The target is a bacterial cytoplasmic protein, possibly a single domain of it: MTTPDHIRAHRHSSNHREEILASAVCGCFYCISLFPPSKVKHWTDTWEDVGQTALCPECGIDAVIGSESGYPIRREFLEQMRSHWFG

The starting antibody Fv, with heavy and light chains each numbered sequentially: VH: EVQLVESGGGLVKPGGSLRLSCAASGFDFDESPMHWVRQTPEKRLEWVATIGGSGRITYFPDSVKGRFTISRDNAKNSLYLQMNSLRAEDTAVYYCARNPVGEEYPGIGIMDVWGQGTTVTVSS VL: DIVMTQTPLSLSVTPGQPASISCKSSQRLLEYKGRIFLNWYLQKPGQSPQLLIYYASNRASGVPDRFSGSGSGTDFTLKISRVEAEDVGVYYCMQAHRITLTFGGGTKVEIK

Structure prediction before any mutation:
Amino acid sequence: MTTPDHIRAHRHSSNHREEILASAVCGCFYCISLFPPSKVKHWTDTWEDVGQTALCPECGIDAVIGSESGYPIRREFLEQMRSHWFG
Amino acid sequence: EVQLVESGGGLVKPGGSLRLSCAASGFDFDESPMHWVRQTPEKRLEWVATIGGSGRITYFPDSVKGRFTISRDNAKNSLYLQMNSLRAEDTAVYYCARNPVGEEYPGIGIMDVWGQGTTVTVSS
Amino acid sequence: DIVMTQTPLSLSVTPGQPASISCKSSQRLLEYKGRIFLNWYLQKPGQSPQLLIYYASNRASGVPDRFSGSGSGTDFTLKISRVEAEDVGVYYCMQAHRITLTFGGGTKVEIK
Repeated sequence: MTTPDHIRAHRHSSNHREEILASAVCGCFYCISLFPPSKVKHWTDTWEDVGQTALCPECGIDAVIGSESGYPIRREFLEQMRSHWFG
Repeated sequence: EVQLVESGGGLVKPGGSLRLSCAASGFDFDESPMHWVRQTPEKRLEWVATIGGSGRITYFPDSVKGRFTISRDNAKNSLYLQMNSLRAEDTAVYYCARNPVGEEYPGIGIMDVWGQGTTVTVSS
Repeated sequence: DIVMTQTPLSLSVTPGQPASISCKSSQRLLEYKGRIFLNWYLQKPGQSPQLLIYYASNRASGVPDRFSGSGSGTDFTLKISRVEAEDVGVYYCMQAHRITLTFGGGTKVEIK
């Protein structure tokens, strides 16, 4: 029995600045928005004055994953993540 | 100074339409999610709509979905609520509210600035 | 939708005495990265609502330290250690754990 992808993907939502910036598309699993990494304007989890965790440009939540993670950045997958992580 | 000013409220008959406006100043409007919240005559607060900073993402409760539309004009620092097919239960004071953004506030539903409200009365 | 239930519906408090307001959610509000998306607002007479507490326990800017929030799961509490005249109004909890934001029914605080 293996951990479902929508649970496993959560580790790609923190301290992931380089992964986000390398992604073709990003998605928020709270508000279910899709956007290019260039739309990310705010970051958190600052290390040496550089934020390491992306905040969603639409809703501000630190619930962003990027396509460079290898997970599908599509509405259905993000909704599965929302259902698990936010109930 | 951060300010939000609602306008456009009034008396309207059931089935009618009304458009509310919210003028924003003193902050980077285009970065902030915005909300409409209404307060009923019984003093209950009800969330009515949310719009993301770019205007692409909108959310509504089932009670107004399909009847209300939220929009923003970031060039004019303005937020709008179009209300159609109004019902008596839509009678309320309507507030716009700002959702702050940034590393201190990684979350939605933090409504740190509210306008003064505009009154909508739906009555025969 | 997550239903938020506040008790009591109203409070009459002698100035200087403590007050406590309960907010219960119909579903658990799970922590997300150490945060619980439960906020408190105060509406003073004749005013718009104002943010009081965010993430269950953080005081908003300018809020006196006599206000404190606590709780987890389904049970949340707002406490006022010593009620003052300017604390009169209606207090609302609100969850943002899910995208459909919902408020509690409100608790009216009065001075007796």

All structures and binding outcomes described here come from prediction, and none has been measured.

## Round 1: Heavy 57, light 32 and 35

Introduce heavy Ile57Val + light Tyr32Thr + light Arg35Leu and what you get is a steep decline in predicted binding. In the starting design, heavy Ile57 rests against target Ser33 and Glu58. Light Tyr32 fits against target Phe29, Asp62 and Phe86, and light Arg35 forms a salt bridge with that aspartate.

The variant cannot be placed reliably on the target, so its contacts are unknown. Removing both an aromatic ring and a positive charge beside target Asp62 is a plausible cause. The starting design remains the baseline.

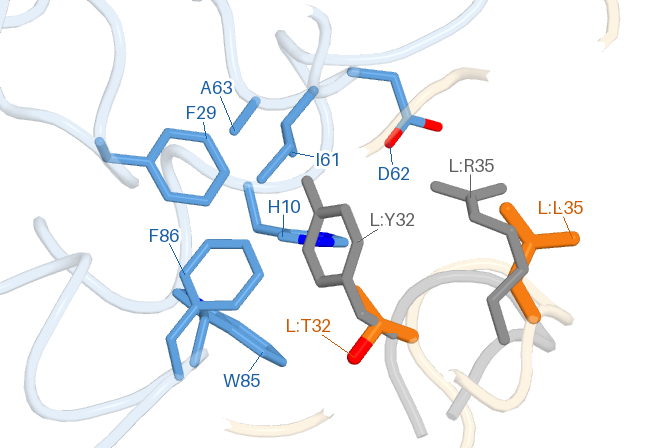
Light Tyr32Thr + light Arg35Leu near target Phe29, Asp62 and Phe86, with old side chains gray, new ones orange and target residues blue. Dashes in these pictures mark polar contacts in a single prediction; the text counts only contacts that most of the models share.

## Round 2: Heavy 55 and 56, light 97

The predicted effect of heavy Gly55Leu + heavy Arg56Leu + light His97Tyr on binding is neutral. Heavy Leu55 gains packing against target Ser33, Phe35 and Glu58, but the salt bridge from heavy Arg56 to that glutamate disappears, and heavy Tyr59 lets go of target Cys31. Light Tyr97 holds target Phe86 much as histidine does. Gains and losses appear to cancel, and the baseline is kept.

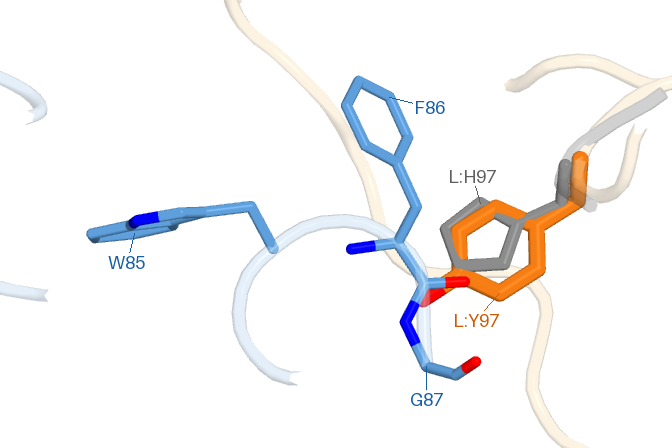
Light His97Tyr beside target Trp85, Phe86 and Gly87.

## Round 3: Heavy 57, 101 and 103

For modelled binding to the target, heavy Ile57Lys + heavy Val101Pro + heavy Glu103Gly is inconsequential. The lysine preserves the isoleucine's packing and adds hydrogen bonds to the backbone of target Cys31 and Ile32. Possibly offsetting this, heavy Pro101 loses the valine's contact with target His42, and heavy Gly103 gives up target Thr44 and Thr46. Nothing is carried forward.

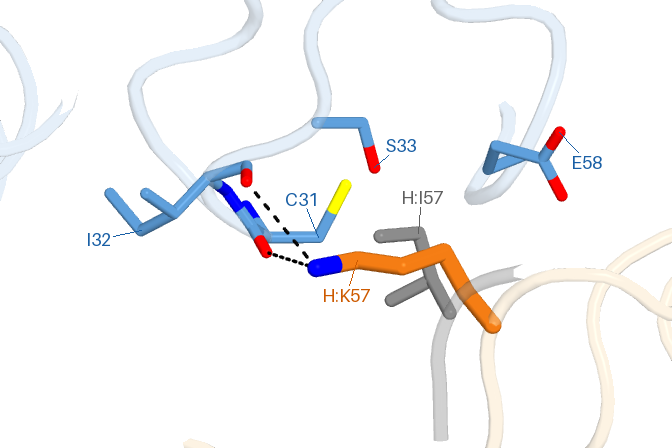
Heavy Ile57Lys with target Cys31, Ile32, Ser33 and Glu58.

## Round 4: Heavy 102 and 108, light 99

When heavy Gly102Gln + heavy Ile108Tyr + light Ile99Pro is introduced into the baseline, predicted binding improves. Heavy Tyr108 covers the same largely nonpolar patch as the isoleucine, made of target Tyr30, Cys59 and Ile61. Light Pro99 still meets target Tyr30, and heavy Gln102 only grazes target Leu55. Proline may steady its loop, but the contacts themselves do not explain the gain. All three replacements enter the baseline.

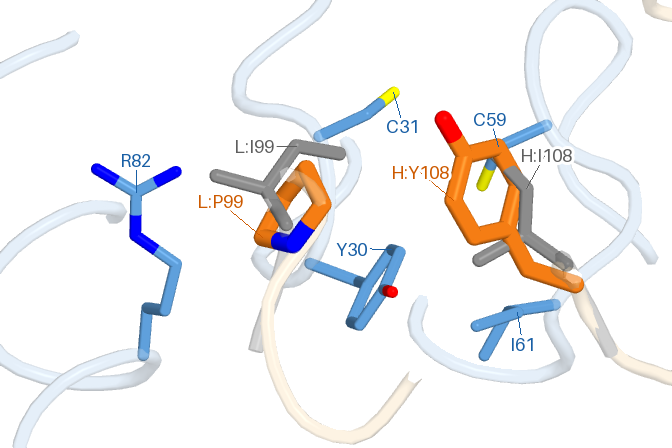
Heavy Ile108Tyr + light Ile99Pro around target Tyr30, Cys59 and Ile61.

## Round 5: Heavy 52 and 108, light 99

Introduce heavy Gly52Leu + heavy Tyr108Phe + light Pro99Ile and what you get is no real shift in computed binding. Heavy Leu52 reaches target Cys31, Glu58 and Cys59, where glycine makes little contact. Heavy Phe108 loses target Ile61, while light Ile99 stays against target Tyr30. The added packing brings no net benefit in this combination, and the baseline stands.

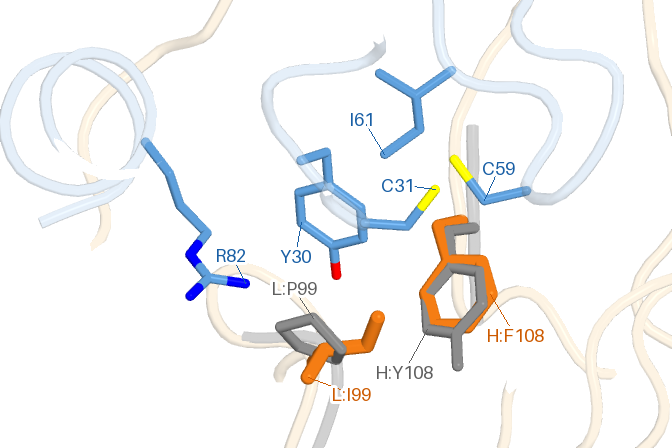
Heavy Tyr108Phe + light Pro99Ile near target Tyr30, Cys59 and Ile61.

## Round 6: Heavy 108, light 33

The effect of heavy Tyr108Phe + light Lys33Arg on predicted binding is neutral. Heavy Phe108 here retains the tyrosine's partners, suggesting that the hydroxyl is dispensable. Light Arg33 reproduces the lysine's hydrogen bonds to target Ser13 and Ser14 and its salt bridge with target Asp62, although some packing is lost. Either long cation seems to suit this polar site. The baseline is unchanged.

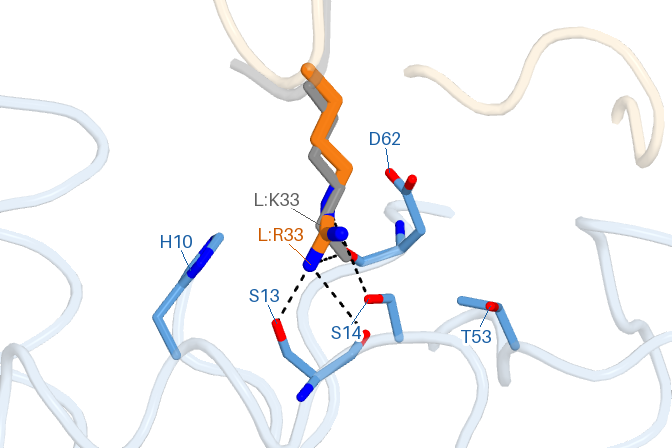
Light Lys33Arg among target His10, Ser13, Ser14 and Asp62.

## Round 7: Heavy 108, light 37

For predicted binding, heavy Tyr108Arg + light Phe37Leu is very harmful. Heavy Arg108 gains a hydrogen bond to target Tyr30 but leaves target Cys59 and brings a charge next to target Ile61. Light Leu37 scarcely reaches that isoleucine, which the phenylalanine lies against. A charge on a nonpolar patch, thinner packing, or both could account for the loss. Neither replacement is kept.

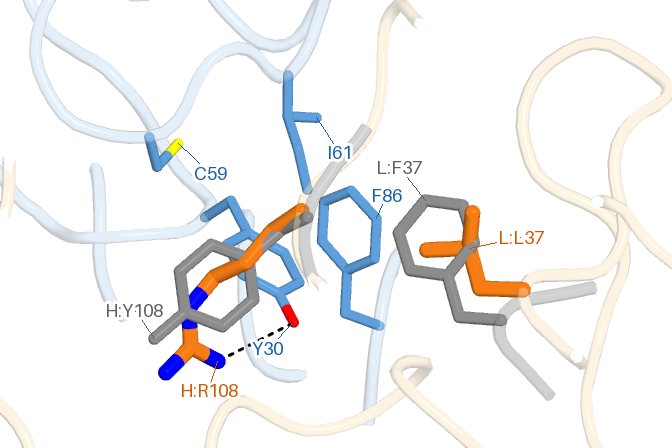
Heavy Tyr108Arg + light Phe37Leu with target Tyr30, Cys59, Ile61 and Phe86.

## Round 8: Heavy 57, light 32 and 37

When heavy Ile57Leu + light Tyr32Phe + light Phe37Arg is introduced into the baseline, modelled binding declines. Light Phe32 remains well packed but lacks the tyrosine's hydrogen bond to the backbone of target Asp62. Light Arg37 forms a salt bridge with that aspartate while still lying against target Ile61, and heavy Leu57 trades target Ser33 for Cys31. The new ion pair may not repay the lost bond and the cost of stripping water from arginine. The baseline stays.

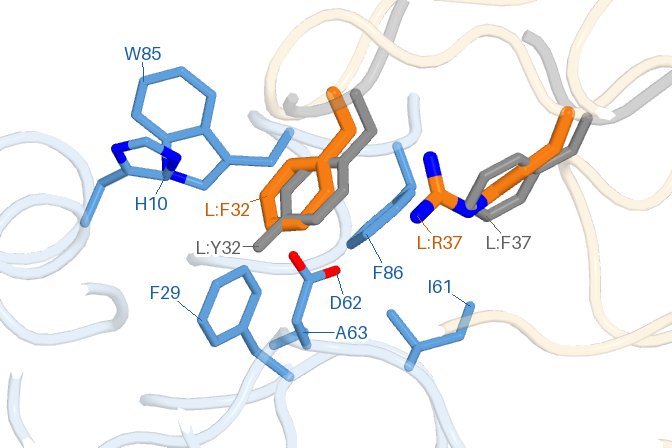
Light Tyr32Phe + light Phe37Arg beside target Phe29, Ile61, Asp62 and Phe86.

## Round 9: Heavy 55 and 57, light 37

Introduce heavy Gly55Lys + heavy Ile57Tyr + light Phe37Trp and the result is a large drop in predicted binding. Heavy Lys55, like glycine, only brushes target Glu58. Heavy Tyr57 exchanges target Ser33 for Cys31, and light Trp37 keeps contact with target Ile61. Such modest changes leave the drop unexplained, though the larger rings may fit poorly. The baseline is retained.

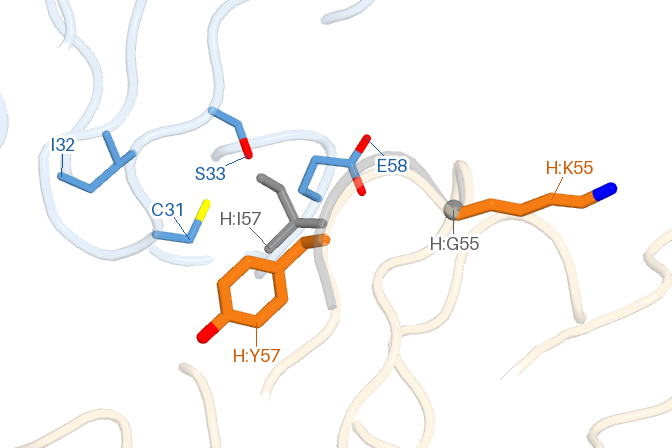
Heavy Gly55Lys + heavy Ile57Tyr near target Cys31, Ser33 and Glu58.

## Round 10: Heavy 57, light 99

The computed effect of heavy Ile57His + light Pro99Lys on binding is neutral. Heavy His57 keeps the isoleucine's packing and adds hydrogen bonds to target Glu58 and the backbone of target Cys31. Light Lys99, however, abandons target Tyr30 and sits near the like charge of target Arg82. One replacement may mask the other, and neither is adopted.

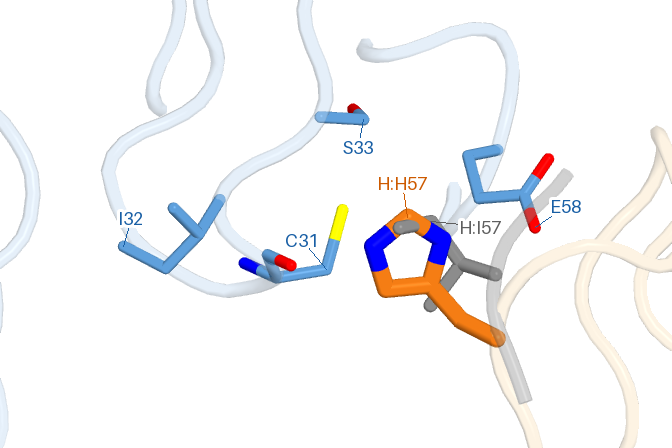
Heavy Ile57His with target Cys31, Ser33 and Glu58.

## Round 11: Heavy 53, light 97

For predicted binding to the target, heavy Gly53Ala + light His97Gln is beneficial. Heavy Ala53 preserves the glycine's backbone hydrogen bonds with target Glu58 and adds packing against it. Light Gln97 holds target Phe86 as histidine does.

Elsewhere, heavy Arg56 regains its salt bridge with target Glu58, and heavy Tyr59 and Glu103 gain hydrogen bonds to target Arg82 and His42, respectively. The benefit may therefore reflect better seating of the whole interface. Both replacements join the baseline.

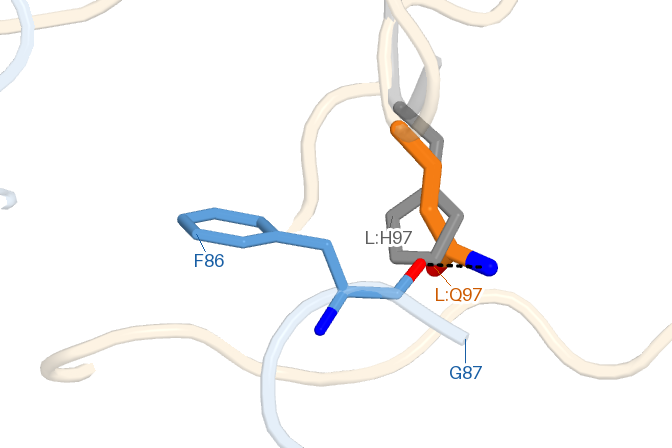
Light His97Gln beside target Phe86 and Gly87.

## Round 12: Heavy 52, 54 and 107

When heavy Gly52Ala + heavy Ser54Phe + heavy Gly107Arg is introduced, computed binding declines. Heavy Ala52 and Phe54 both press against target Glu58, but the serine's side-chain hydrogen bond to it is gone, as is the salt bridge from heavy Arg56. Heavy Arg107 finds no stable partner. Nonpolar contact is probably a poor substitute for polar bonds around a carboxylate. The baseline does not change.

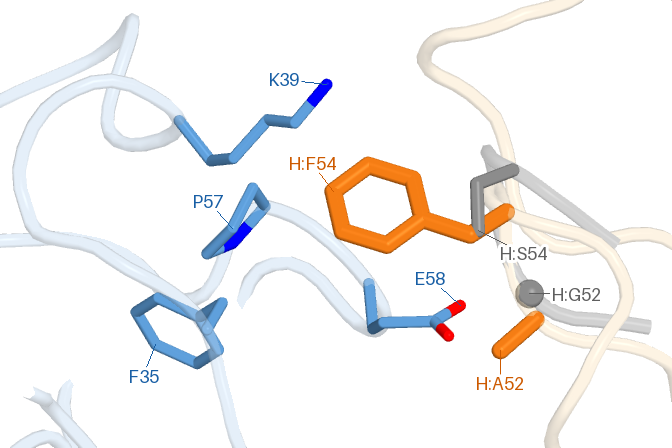
Heavy Gly52Ala + heavy Ser54Phe near target Lys39, Pro57 and Glu58.

## Round 13: Heavy 52 and 106, light 35

Introduce heavy Gly52Phe + heavy Pro106Tyr + light Arg35Lys and what you get is much weaker predicted binding. Heavy Phe52 gains packing against target Cys31, Glu58 and Cys59, heavy Tyr106 adds a hydrogen bond to target Asp62, and light Lys35 maintains the salt bridge there. Yet heavy Tyr59 and Glu103 lose their hydrogen bonds to target Cys31 and His42. The added bulk may displace other parts of the binder. None of these replacements is kept.

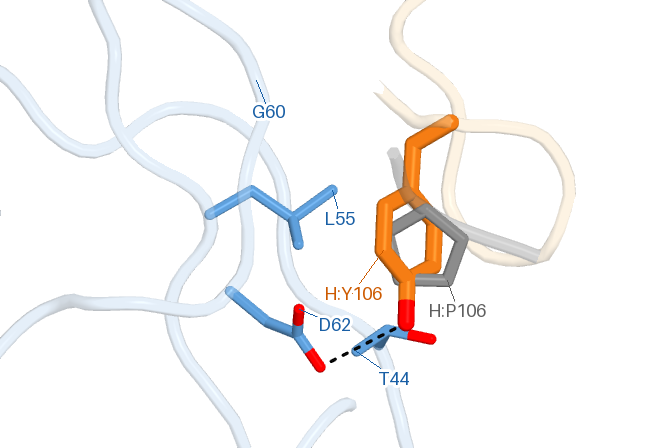
Heavy Pro106Tyr among target Thr44, Leu55, Gly60 and Asp62.

## Round 14: Heavy 57 and 107, light 35

The effect of heavy Ile57Gln + heavy Gly107Thr + light Arg35Gln on modelled binding is neutral. Heavy Gln57 retains the packing and adds a hydrogen bond to the backbone of target Ile32, while heavy Thr107 remains marginal to the interface. Light Gln35 loses the salt bridge with target Asp62, which suggests that this bridge is dispensable or can be compensated. The baseline holds.

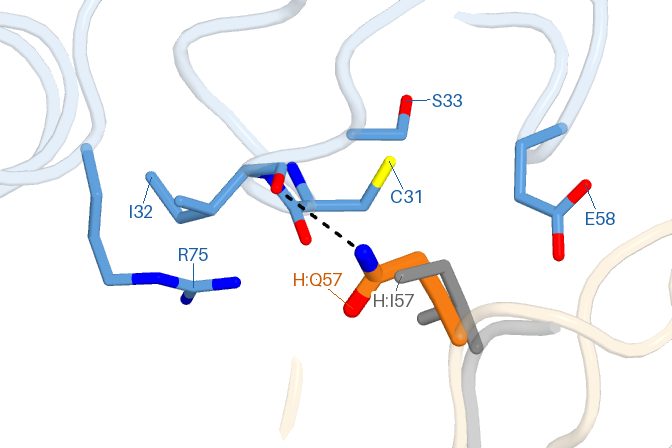
Heavy Ile57Gln with target Ile32, Ser33 and Glu58.

## Round 15: Heavy 103, light 32 and 33

For computed binding, heavy Glu103Ser + light Tyr32Asp + light Lys33Leu is severely harmful. Light Asp32 exchanges the tyrosine's broad packing for a hydrogen bond to target His10. Light Leu33 cannot supply the lysine's bonds to target Ser13, Ser14 and Asp62, and heavy Ser103 loses target His42 and Trp43. Dismantling the light-chain contacts is the likeliest cause, although the replacements are not tested separately. The baseline is kept.

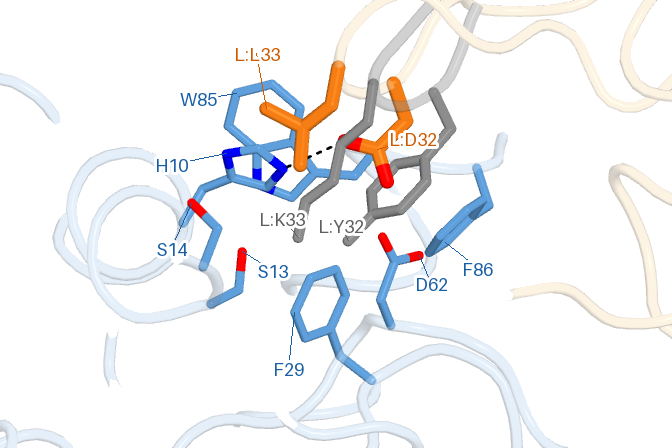
Light Tyr32Asp + light Lys33Leu around target His10, Ser13, Ser14, Asp62 and Phe86.

## Round 16: Heavy 30, 52 and 53

When heavy Asp30Trp + heavy Gly52His + heavy Ala53Lys is introduced into the baseline, predicted binding falls sharply. Heavy Lys53 bonds to the backbone of target Pro57 but forfeits the alanine's backbone hydrogen bonds with target Glu58. Heavy His52 adds contact with target Cys31, Glu58 and Cys59, and heavy Trp30 has no lasting partner. Enlarging two adjacent residues may spoil the loop's close approach. The variant is set aside.

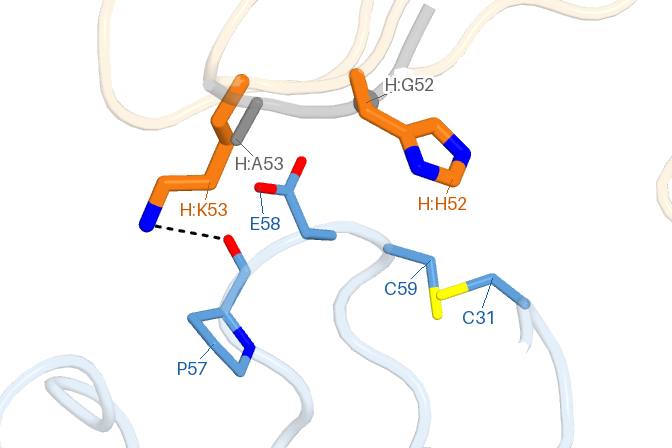
Heavy Gly52His + heavy Ala53Lys beside target Cys31, Pro57, Glu58 and Cys59.

## Round 17: Heavy 102 and 108, light 100

Introduce heavy Gln102Gly + heavy Tyr108Pro + light Thr100Ile and what you get is an improvement in predicted binding. Heavy Pro108 keeps target Tyr30 and Ile61 while releasing Cys59. Heavy Gly102 only skims the target, and light Ile100, like the threonine, makes no consistent contact.

Nearby, heavy Glu103 leaves target His42 to lie against target Thr44 and bond with Thr46. Glycine and proline may thus act through the shape of the third heavy-chain loop, though no single replacement can be credited. This variant becomes the baseline.

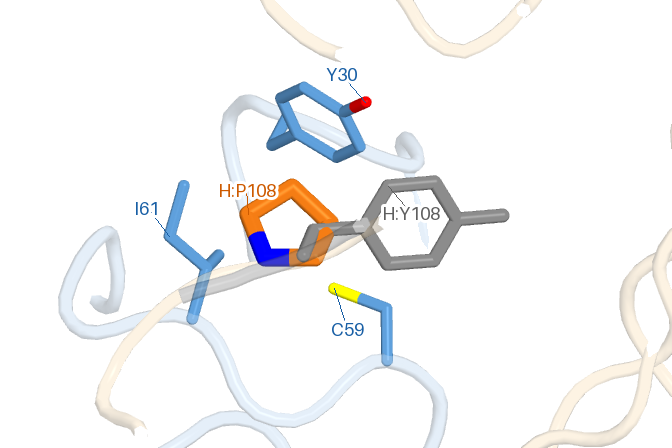
Heavy Tyr108Pro with target Tyr30, Cys59 and Ile61.

## Round 18: Heavy 28, 56 and 104

The predicted effect of heavy Asp28Thr + heavy Arg56Gly + heavy Glu104Asn on binding is neutral. Heavy positions 28 and 104 have no regular target partner before or after. Heavy Gly56 loses the arginine's salt bridge with target Glu58 and its hydrogen bond to the backbone of target Leu34. As in round 2, the arginine seems expendable. The baseline stands.

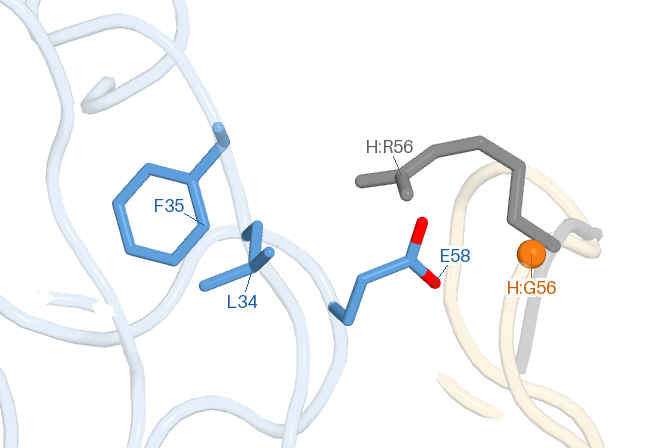
Heavy Arg56Gly near target Leu34, Phe35 and Glu58.

## What the predictions favor

The best design is the baseline from round 17, which is predicted to bind far better than the start. It carries heavy Gly53Ala + heavy Ile108Pro + light His97Gln + light Ile99Pro + light Thr100Ile.

Its sequence is: VH: EVQLVESGGGLVKPGGSLRLSCAASGFDFDESPMHWVRQTPEKRLEWVATIGASGRITYFPDSVKGRFTISRDNAKNSLYLQMNSLRAEDTAVYYCARNPVGEEYPGPGIMDVWGQGTTVTVSS VL: DIVMTQTPLSLSVTPGQPASISCKSSQRLLEYKGRIFLNWYLQKPGQSPQLLIYYASNRASGVPDRFSGSGSGTDFTLKISRVEAEDVGVYYCMQAQRPILTFGGGTKVEIK

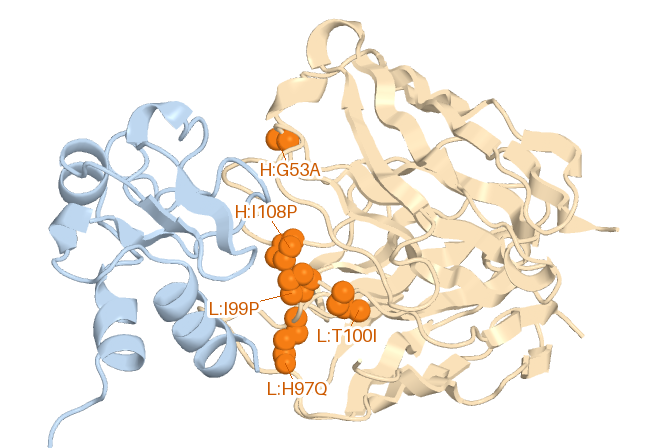
The whole final complex, with the target pale blue, the binder pale orange and side chains that differ from the start as orange spheres.

Around target Asp62, the predictions favor tyrosine at light 32, combining broad ring packing with a hydrogen bond, and lysine or arginine at light 33 to reach both the aspartate and target Ser13 and Ser14. The charge at light 35 appears less important. Light 97 suits a side chain that can both touch target Phe86 and bond to its backbone, as glutamine, histidine and tyrosine do.

Over target Tyr30 and Ile61, they favor uncharged packing: proline or isoleucine at light 99, phenylalanine at light 37, and proline at heavy 108, where aromatic rings also fit. At target Glu58, they favor small residues at heavy 53 and 54, with alanine and serine preserving close hydrogen bonds. Heavy 56 is permissive, and heavy 57 accepts polar side chains that maintain its packing.

The changes to avoid are inferred from combined replacements. The predictions disfavor giving up light Tyr32 or Phe37, removing the charge at light 33, placing arginine at heavy 108, putting a ring at heavy 52, and adding large side chains at heavy 53 or 54. They favor a binder that covers the nonpolar patch while keeping its close hydrogen bonds to target Glu58 and Asp62, even over variants that add contacts through bulk.